The target, a C3H1-type domain-containing protein from Lyophyllaceae: MARKNICHQFSAAGTCTYGDRCKFFHAVVIPSSSRHSITYTPSSSTNTLDEFFDGYAYSGFSYDPNKPAWDEFHRMARFLHWGKEKKAEERESFKDALVQAFNGIYGTDENNLESWQTLCRVLSITPLPEGLEACREAVKRTYVNLVDLVDLPNSQSALMIFDTEAALSEYTLENHKIFPKENAYAGGLLKHLLRNIMNPRAVTRSRPQRRRRK

The starting design, a minibinder of 93 residues: QITREQARQLLRSFDVRQRQLDAAEAELAEARAAIERARRSSSSARSRRRQRELEELERKKQARLERVKRRFQSQYEELLKLLERSGLLNAEQ

The two are predicted to dock like this:
Amino acid sequence: MARKNICHQFSAAGTCTYGDRCKFFHAVVIPSSSRHSITYTPSSSTNTLDEFFDGYAYSGFSYDPNKPAWDEFHRMARFLHWGKEKKAEERESFKDALVQAFNGIYGTDENNLESWQTLCRVLSITPLPEGLEACREAVKRTYVNLVDLVDLPNSQSALMIFDTEAALSEYTLENHKIFPKENAYAGGLLKHLLRNIMNPRAVTRSRPQRRRRK
Amino acid sequence: QITREQARQLLRSFDVRQRQLDAAEAELAEARAAIERARRSSSSARSRRRQRELEELERKKQARLERVKRRFQSQYEELLKLLERSGLLNAEQ
């Protein structure tokens, strides 16, 4: 029984002999060896995920920042034997830390062209857009998991770019990587990237704009 | 009994929590200041939409502050339990 992994035909060629019947994710893969490096913003940045986990270092839990943040949260909950109520409470604080980590990596000034261009480079958008609105439109058409974007500074994994919101939604749900939308209404670049994971659009995006031609 | 390293780690965790609390309070104060500035501007539809957006931001910052406070309180209670265990052993000896 195959795990739900990326389709190698699609990632290599942009098409797949199984088409819509394929059991694997259709996404373009950006290998870690070829993607642009990204780090937390300069000197005044606090890595809020490190801070979240360091609050429990006295208990003996050893946080590994090179592993996916959600995996480390669940590992910590098991290590500390958190009951259901405690884990739910800490999950909300972890969600806050995820949002702040995103903002610490990608910035909070939605009018900063350099921040948008950095995000476009991370997403391998070519050619690099030269204006704010062009960057926003290009990123809007790019389907990426926001938790994967948070994990990038410390990750050796490839970044996946999905061809539709439905493909992104399926990946996100299958891998339990829901980005906390409710915690994310803080502004910045993040508000422009949120997706409807629970009710995604399949392929209706290709609808022509003919009713607005005039 | 707690070790010297555990005590240092616990003290560092309180420093982290204090910084998180200060940051959350500052962010909430800035959101409220932005609301006040927006109330002094035009009552246009665009201005009212901006004000509603700022009020939603303030509600989310308040909710985050409350979560940070609860986490701080929870950690403080854990410290008291650790001191009680240590104090009980020292007091009994």

The site was mostly helical and rich in acids. One stretch of the target ran from Glu51 past Gly55 and Ala57 to Tyr58, a second carried Glu89, Glu90, Glu92 and Asp96, and a third patch lay around Tyr185. The binder laid its first helix along the first stretch, while its second helix reached all three. Every structure and outcome we will look at was computed, and none was tested by experiment.

We began with substitutions in the binder, each variant being compared with the template, the best design up to that point. Lys60→Phe + Arg64→Val scored about level with the starting design. The lysine had rested against the target's Tyr185, and phenylalanine kept that contact while adding Glu182. Valine, like the arginine before it, lay against the target's Asp96. Two positive charges had gone at no apparent cost, which suggested that packing could serve in their place here. The template was unchanged.

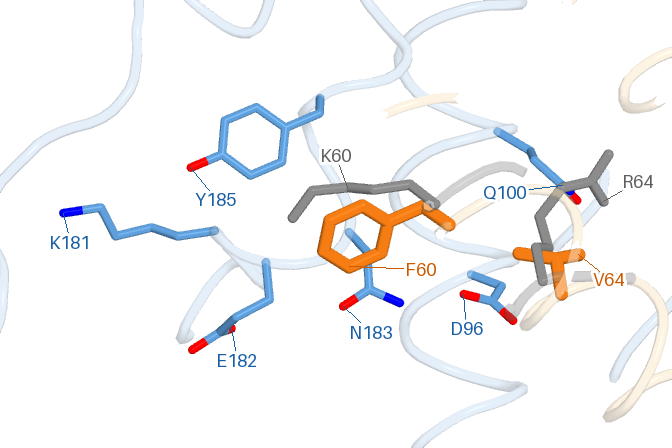
Lys60→Phe + Arg64→Val near the target's Asp96, Glu182 and Tyr185, with old side chains in gray, new ones in orange and target residues in blue. Throughout, dashed lines are the polar contacts of just the one model drawn; some don't hold up in repeat predictions, and the text doesn't count them.

Leu10→Glu, in the first helix, came out behind in the prediction. Both side chains touched the target's Tyr58, but leucine offered the ring a nonpolar surface, whereas glutamate brought a carboxylate that is costly to shield from water. That mismatch was the likely reason. Nearby, the binder's Gln9 lost its contact with Ala57, although its Gln75 settled against Gly55.

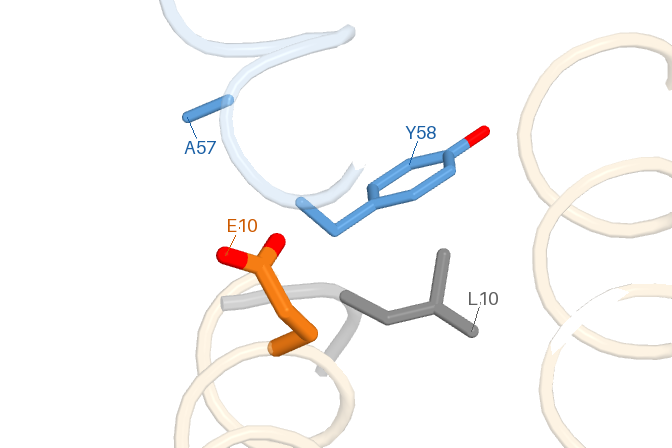
Leu10→Glu beside the target's Ala57 and Tyr58.

With Arg64→His, the prediction hardly moved. Histidine retained the arginine's packing against the target's Asp96 and added hydrogen bonds to Asp96 and Gln100. We might have expected a reward for those, but an exposed hydrogen bond often does little more than replace one made with water. The substitution was not kept.

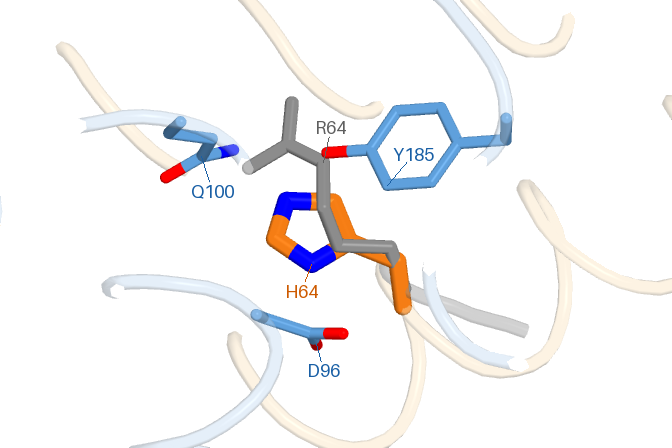
Arg64→His with the target's Asp96, Gln100 and Tyr185.

Glu53→Met + Arg71→Glu scored below the template, and the binder could no longer be placed reliably. Glu53 had made no lasting contact with the target. Arg71 had packed against the target's Phe52, hydrogen-bonded to its backbone and formed a salt bridge with Glu90. Reversing that charge was a natural suspect, but with two substitutions and no trustworthy structure, the cause stayed open.

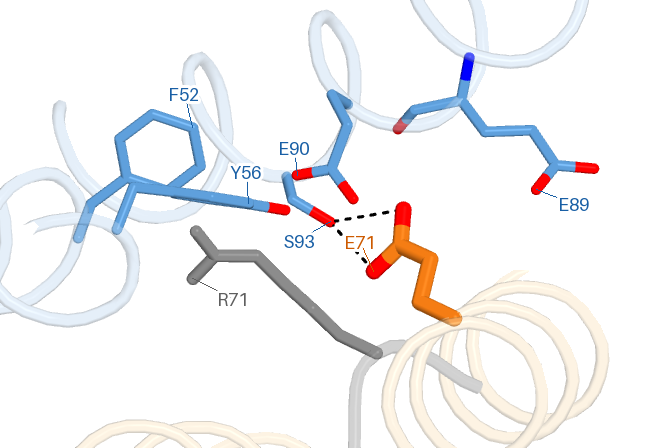
Arg71→Glu among the target's Phe52, Tyr56, Glu90 and Ser93.

The variant Lys60→Glu + Glu78→Gly was expected to be a weaker binder, and its position on the target was also uncertain. In the template, Lys60 lay on the target's Tyr185, while Glu78 only grazed Tyr58. An acid at position 60 may have been unwelcome near the target's Glu182, and glycine tends to loosen a helix. Either could have contributed.

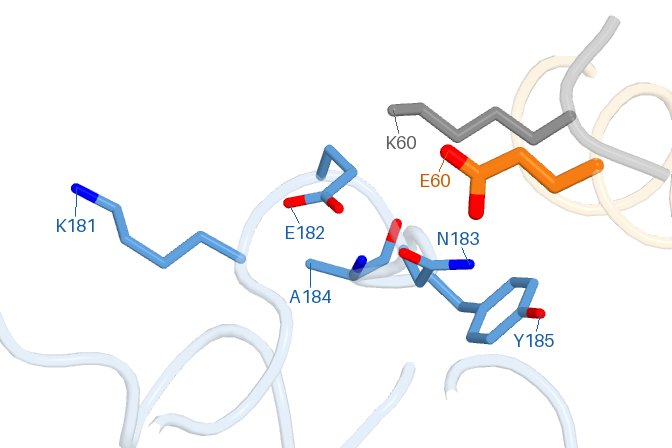
Lys60→Glu near the target's Lys181, Glu182 and Tyr185.

Next came Glu27→Lys, which finished behind in the prediction and gave no dependable binding arrangement. The original glutamate sat in the first helix at the fringe of the interface, just brushing the target's Gln100. So faint a contact did not explain the result. It did show that adding positive charge was no automatic gain, even against an acidic site.

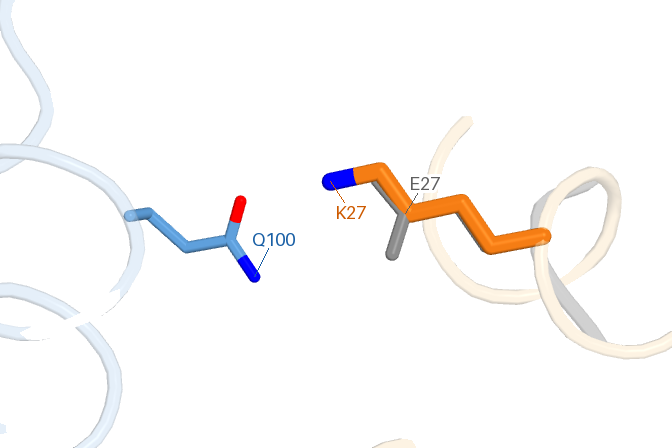
Glu27→Lys near the target's Gln100, with the variant superimposed on the template's pose.

Lys60→Ala + Arg64→Asn scored below the template. Alanine no longer reached the target's Tyr185, and asparagine kept only a glancing touch on Asp96. Elsewhere, the binder's Arg17 gained contact with Gly55 and its Gln75 with Tyr58, evidently without making up the difference. Set this beside phenylalanine and valine, which had preserved the packing at these same positions: the likely trouble was losing both contacts together.

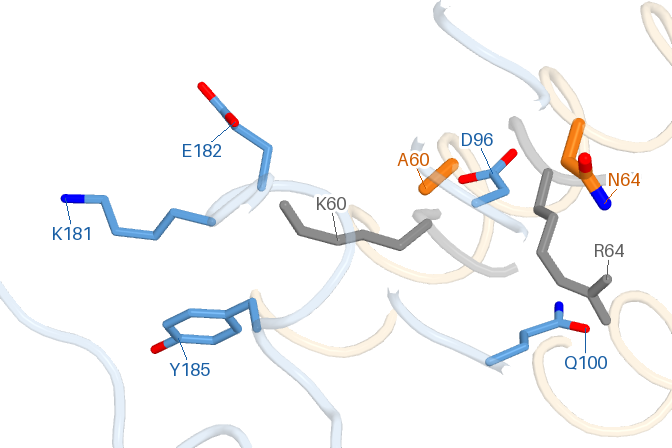
Lys60→Ala + Arg64→Asn facing the target's Asp96, Glu182 and Tyr185.

For Arg64→Lys + Arg71→Glu, the prediction came out about even. Lysine took over the packing against the target's Asp96. Glu71 gave up the arginine's contacts with Phe52 and Glu90 and sat close to the like charge of Glu90, though it found a hydrogen bond to Ser93.

Why was there no penalty? Other binder residues may have compensated. Lys60 left Tyr185, but Arg12 formed a salt bridge with Asp54, Arg17 hydrogen-bonded to Tyr56, and Arg67 packed against Glu89. Glutamate at position 71 could therefore be tolerated, and the earlier loss could not simply be blamed on it. The starting design remained the template.

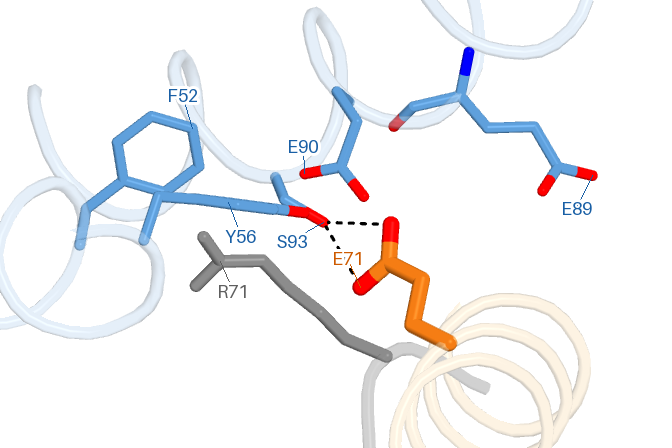
Arg71→Glu shown with the target's Phe52, Glu89, Glu90 and Ser93.

Gln9→Leu + Glu78→Ile came out ahead in the prediction and became the new template. Leucine in the first helix covered the target's Ala57 and Tyr58, as glutamine had, but with a wholly nonpolar side chain. In the second helix, isoleucine packed against Tyr58, where glutamate had scarcely reached. Both plausibly gave this hydrophobic patch a better partner, although we could not divide the credit between them.

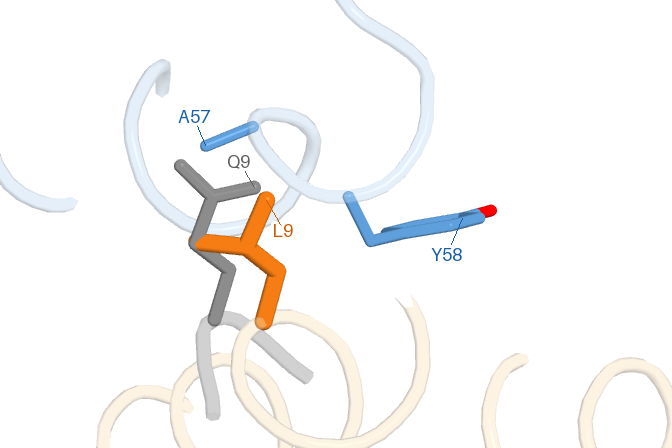
Gln9→Leu beside the target's Ala57 and Tyr58.

On that template, Val16→Ala + Glu56→Met scored much the same and was set aside. Valine had packed against the target's Glu51, which the shorter alanine only skimmed. Position 56 of the binder had no consistent contact with the target as either residue. The pair might have been individually neutral, or their effects might have cancelled.

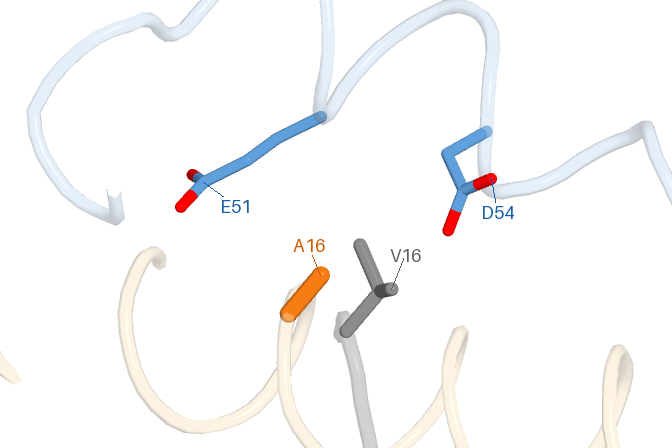
Val16→Ala near the target's Glu51 and Asp54.

Glu55→Leu + Gln75→Ile was expected to be a stronger binder, and both substitutions were carried forward. The binder's position 55 stayed clear of the target before and after. Gln75 had by now only a marginal hold on the target's Gly55 and Tyr58, whereas isoleucine packed against the tyrosine.

The surroundings adjusted too. The binder's Ser13 gained hydrogen bonds to the backbone of Asp54, Ala57 and Tyr58, while Leu9 lost contact with Tyr58 and Arg71 with Ser93. A closer fit around the tyrosine was a reasonable explanation, but Leu55 was never tested separately and may have contributed through the helix itself.

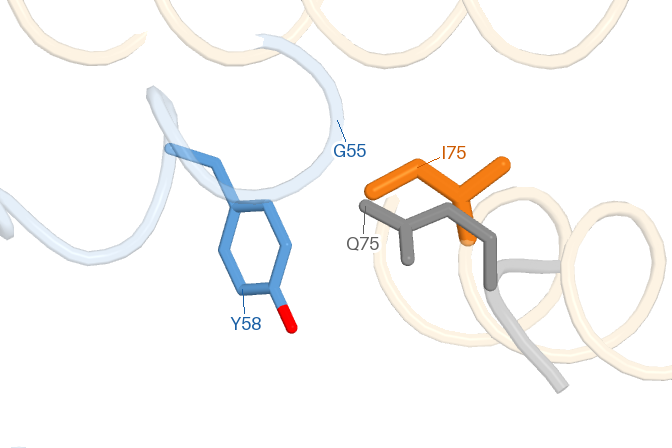
Gln75→Ile next to the target's Gly55 and Tyr58.

Arg17→Val + Ile78→Leu scored far below this template. Arg17 had lain against the target's Gly55 and hydrogen-bonded to its backbone. Valine, short and without a side-chain donor, hardly reached it. Leucine at position 78 still packed against Tyr58, yet the binder's Arg71 lost its hydrogen bond to Tyr56 and its salt bridge with Glu90. Removing Arg17 looked the more likely cause, though the altered shape at position 78 could not be excluded.

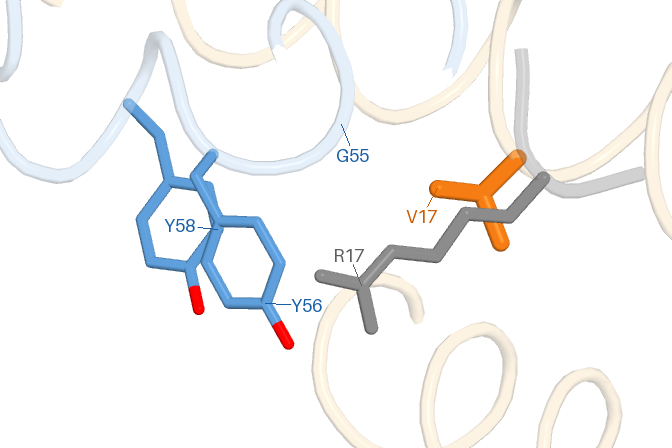
Arg17→Val with the target's Gly55, Tyr56 and Tyr58.

In the prediction, Leu9→Arg + Arg67→Asn fell a long way behind. Arginine at position 9 still touched the target's Ala57, now putting a charge by that nonpolar patch. Arg67 had packed against Glu92 and formed a salt bridge with Asp96, and asparagine kept neither interaction. The whole binder shifted, parting its Leu10 from Tyr58, Lys60 from Tyr185 and Arg64 from Asp96. Both substitutions could have helped unseat it.

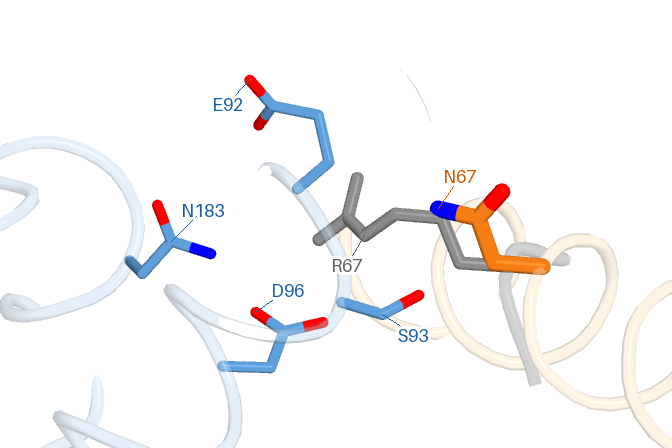
Arg67→Asn opposite the target's Glu92, Ser93 and Asp96.

Val16→Ala, on its own, scored above the template and replaced it. This time alanine maintained the packing that valine had made against the target's Glu51 and Asp54. The binder's Arg12 also gained contact with Ala57, and its Gln20 with Glu51. Alanine suits a helix better than branched valine, and its small size may have let its neighbours settle closer. Recall that it had brought no gain alongside Glu56→Met on an earlier template, so its benefit seemed to depend on context.

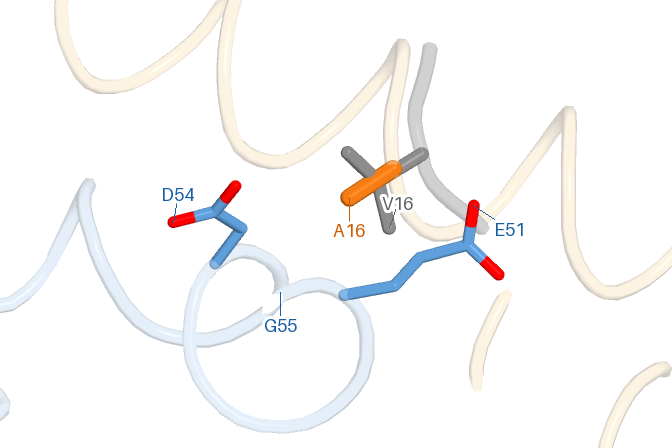
Val16→Ala alongside the target's Glu51, Asp54 and Gly55.

The single substitution Leu9→Glu was expected to be a much weaker binder. Glutamate touched the target's Ala57 just as leucine had, so the contacts alone did not account for the drop. Chemistry offered a likely answer: a carboxylate now faced a methyl group, on a stretch of the target that was already acidic. Leucine stayed.

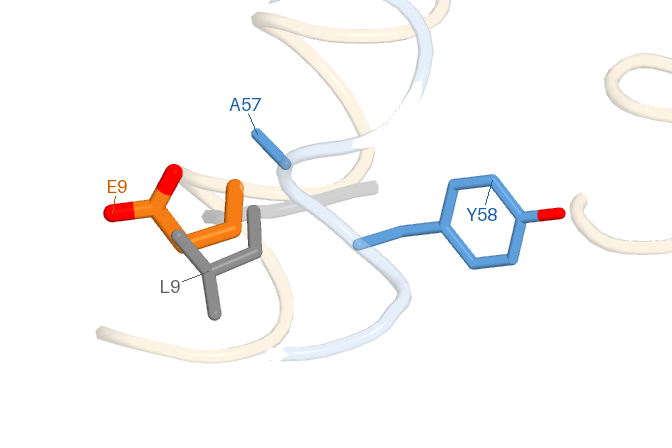
Leu9→Glu near the target's Ala57 and Tyr58.

Leu9→Met + Leu10→Pro came out far behind in the prediction. Methionine remained on the target's Ala57 and proline on Tyr58, and the binder's Glu27 even gained a hydrogen bond to Gln100. However, proline lacks the backbone amide hydrogen that a helix relies on, so it probably strained the first helix at a key contact. Methionine's own effect remained unknown.

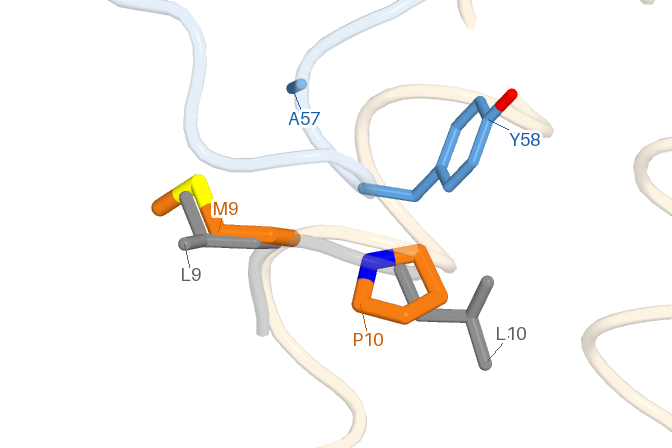
Leu9→Met + Leu10→Pro against the target's Ala57 and Tyr58.

The best design overall thus carried Gln9→Leu + Val16→Ala + Glu55→Leu + Gln75→Ile + Glu78→Ile. It scored far above the starting design, and its interface was predicted with confidence.

Its sequence: QITREQARLLLRSFDARQRQLDAAEAELAEARAAIERARRSSSSARSRRRQRELLELERKKQARLERVKRRFQSIYEILLKLLERSGLLNAEQ

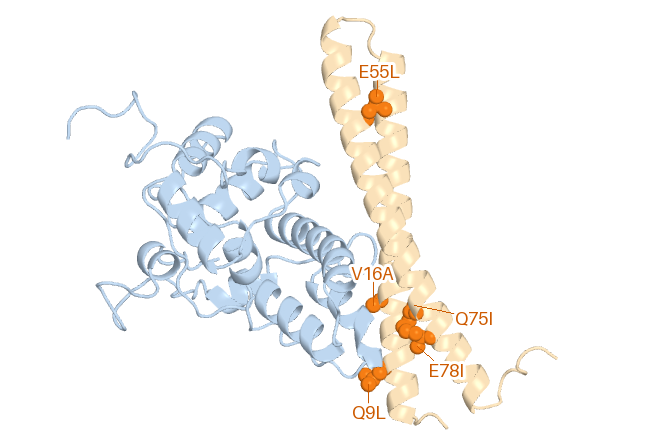
The whole final complex, with the target in pale blue, the binder in pale orange and side chains that differ from the start as orange spheres.

So what did this target want from a binder? The predictions favored nonpolar cover for its Ala57 and Tyr58, supplied by the binder's Leu9, Leu10, Ile75 and Ile78. Along the first helix, they favored a small residue at position 16, with Ser13 and Arg17 hydrogen-bonding to the target's backbone. Arginines met the surrounding acids, with Arg12 pairing with Asp54, Arg19 with Glu51, Arg67 with Asp96, Arg70 with Glu89 and Arg71 with Glu90, though the last of these proved replaceable in one setting. Positions 60 and 64 accepted varied chemistry, apparently provided that some packing on Tyr185 or Asp96 survived.

The predictions disfavored glutamate at positions 9 and 10, and lysine at 27. From paired substitutions, and so less certainly, they also argued against proline or glycine in the contacting helices and against shortening Arg17 or Arg67. The design they preferred combined a hydrophobic grip on Tyr58, a close fit to the neighbouring backbone, and long basic side chains placed where they could reach the target's acids.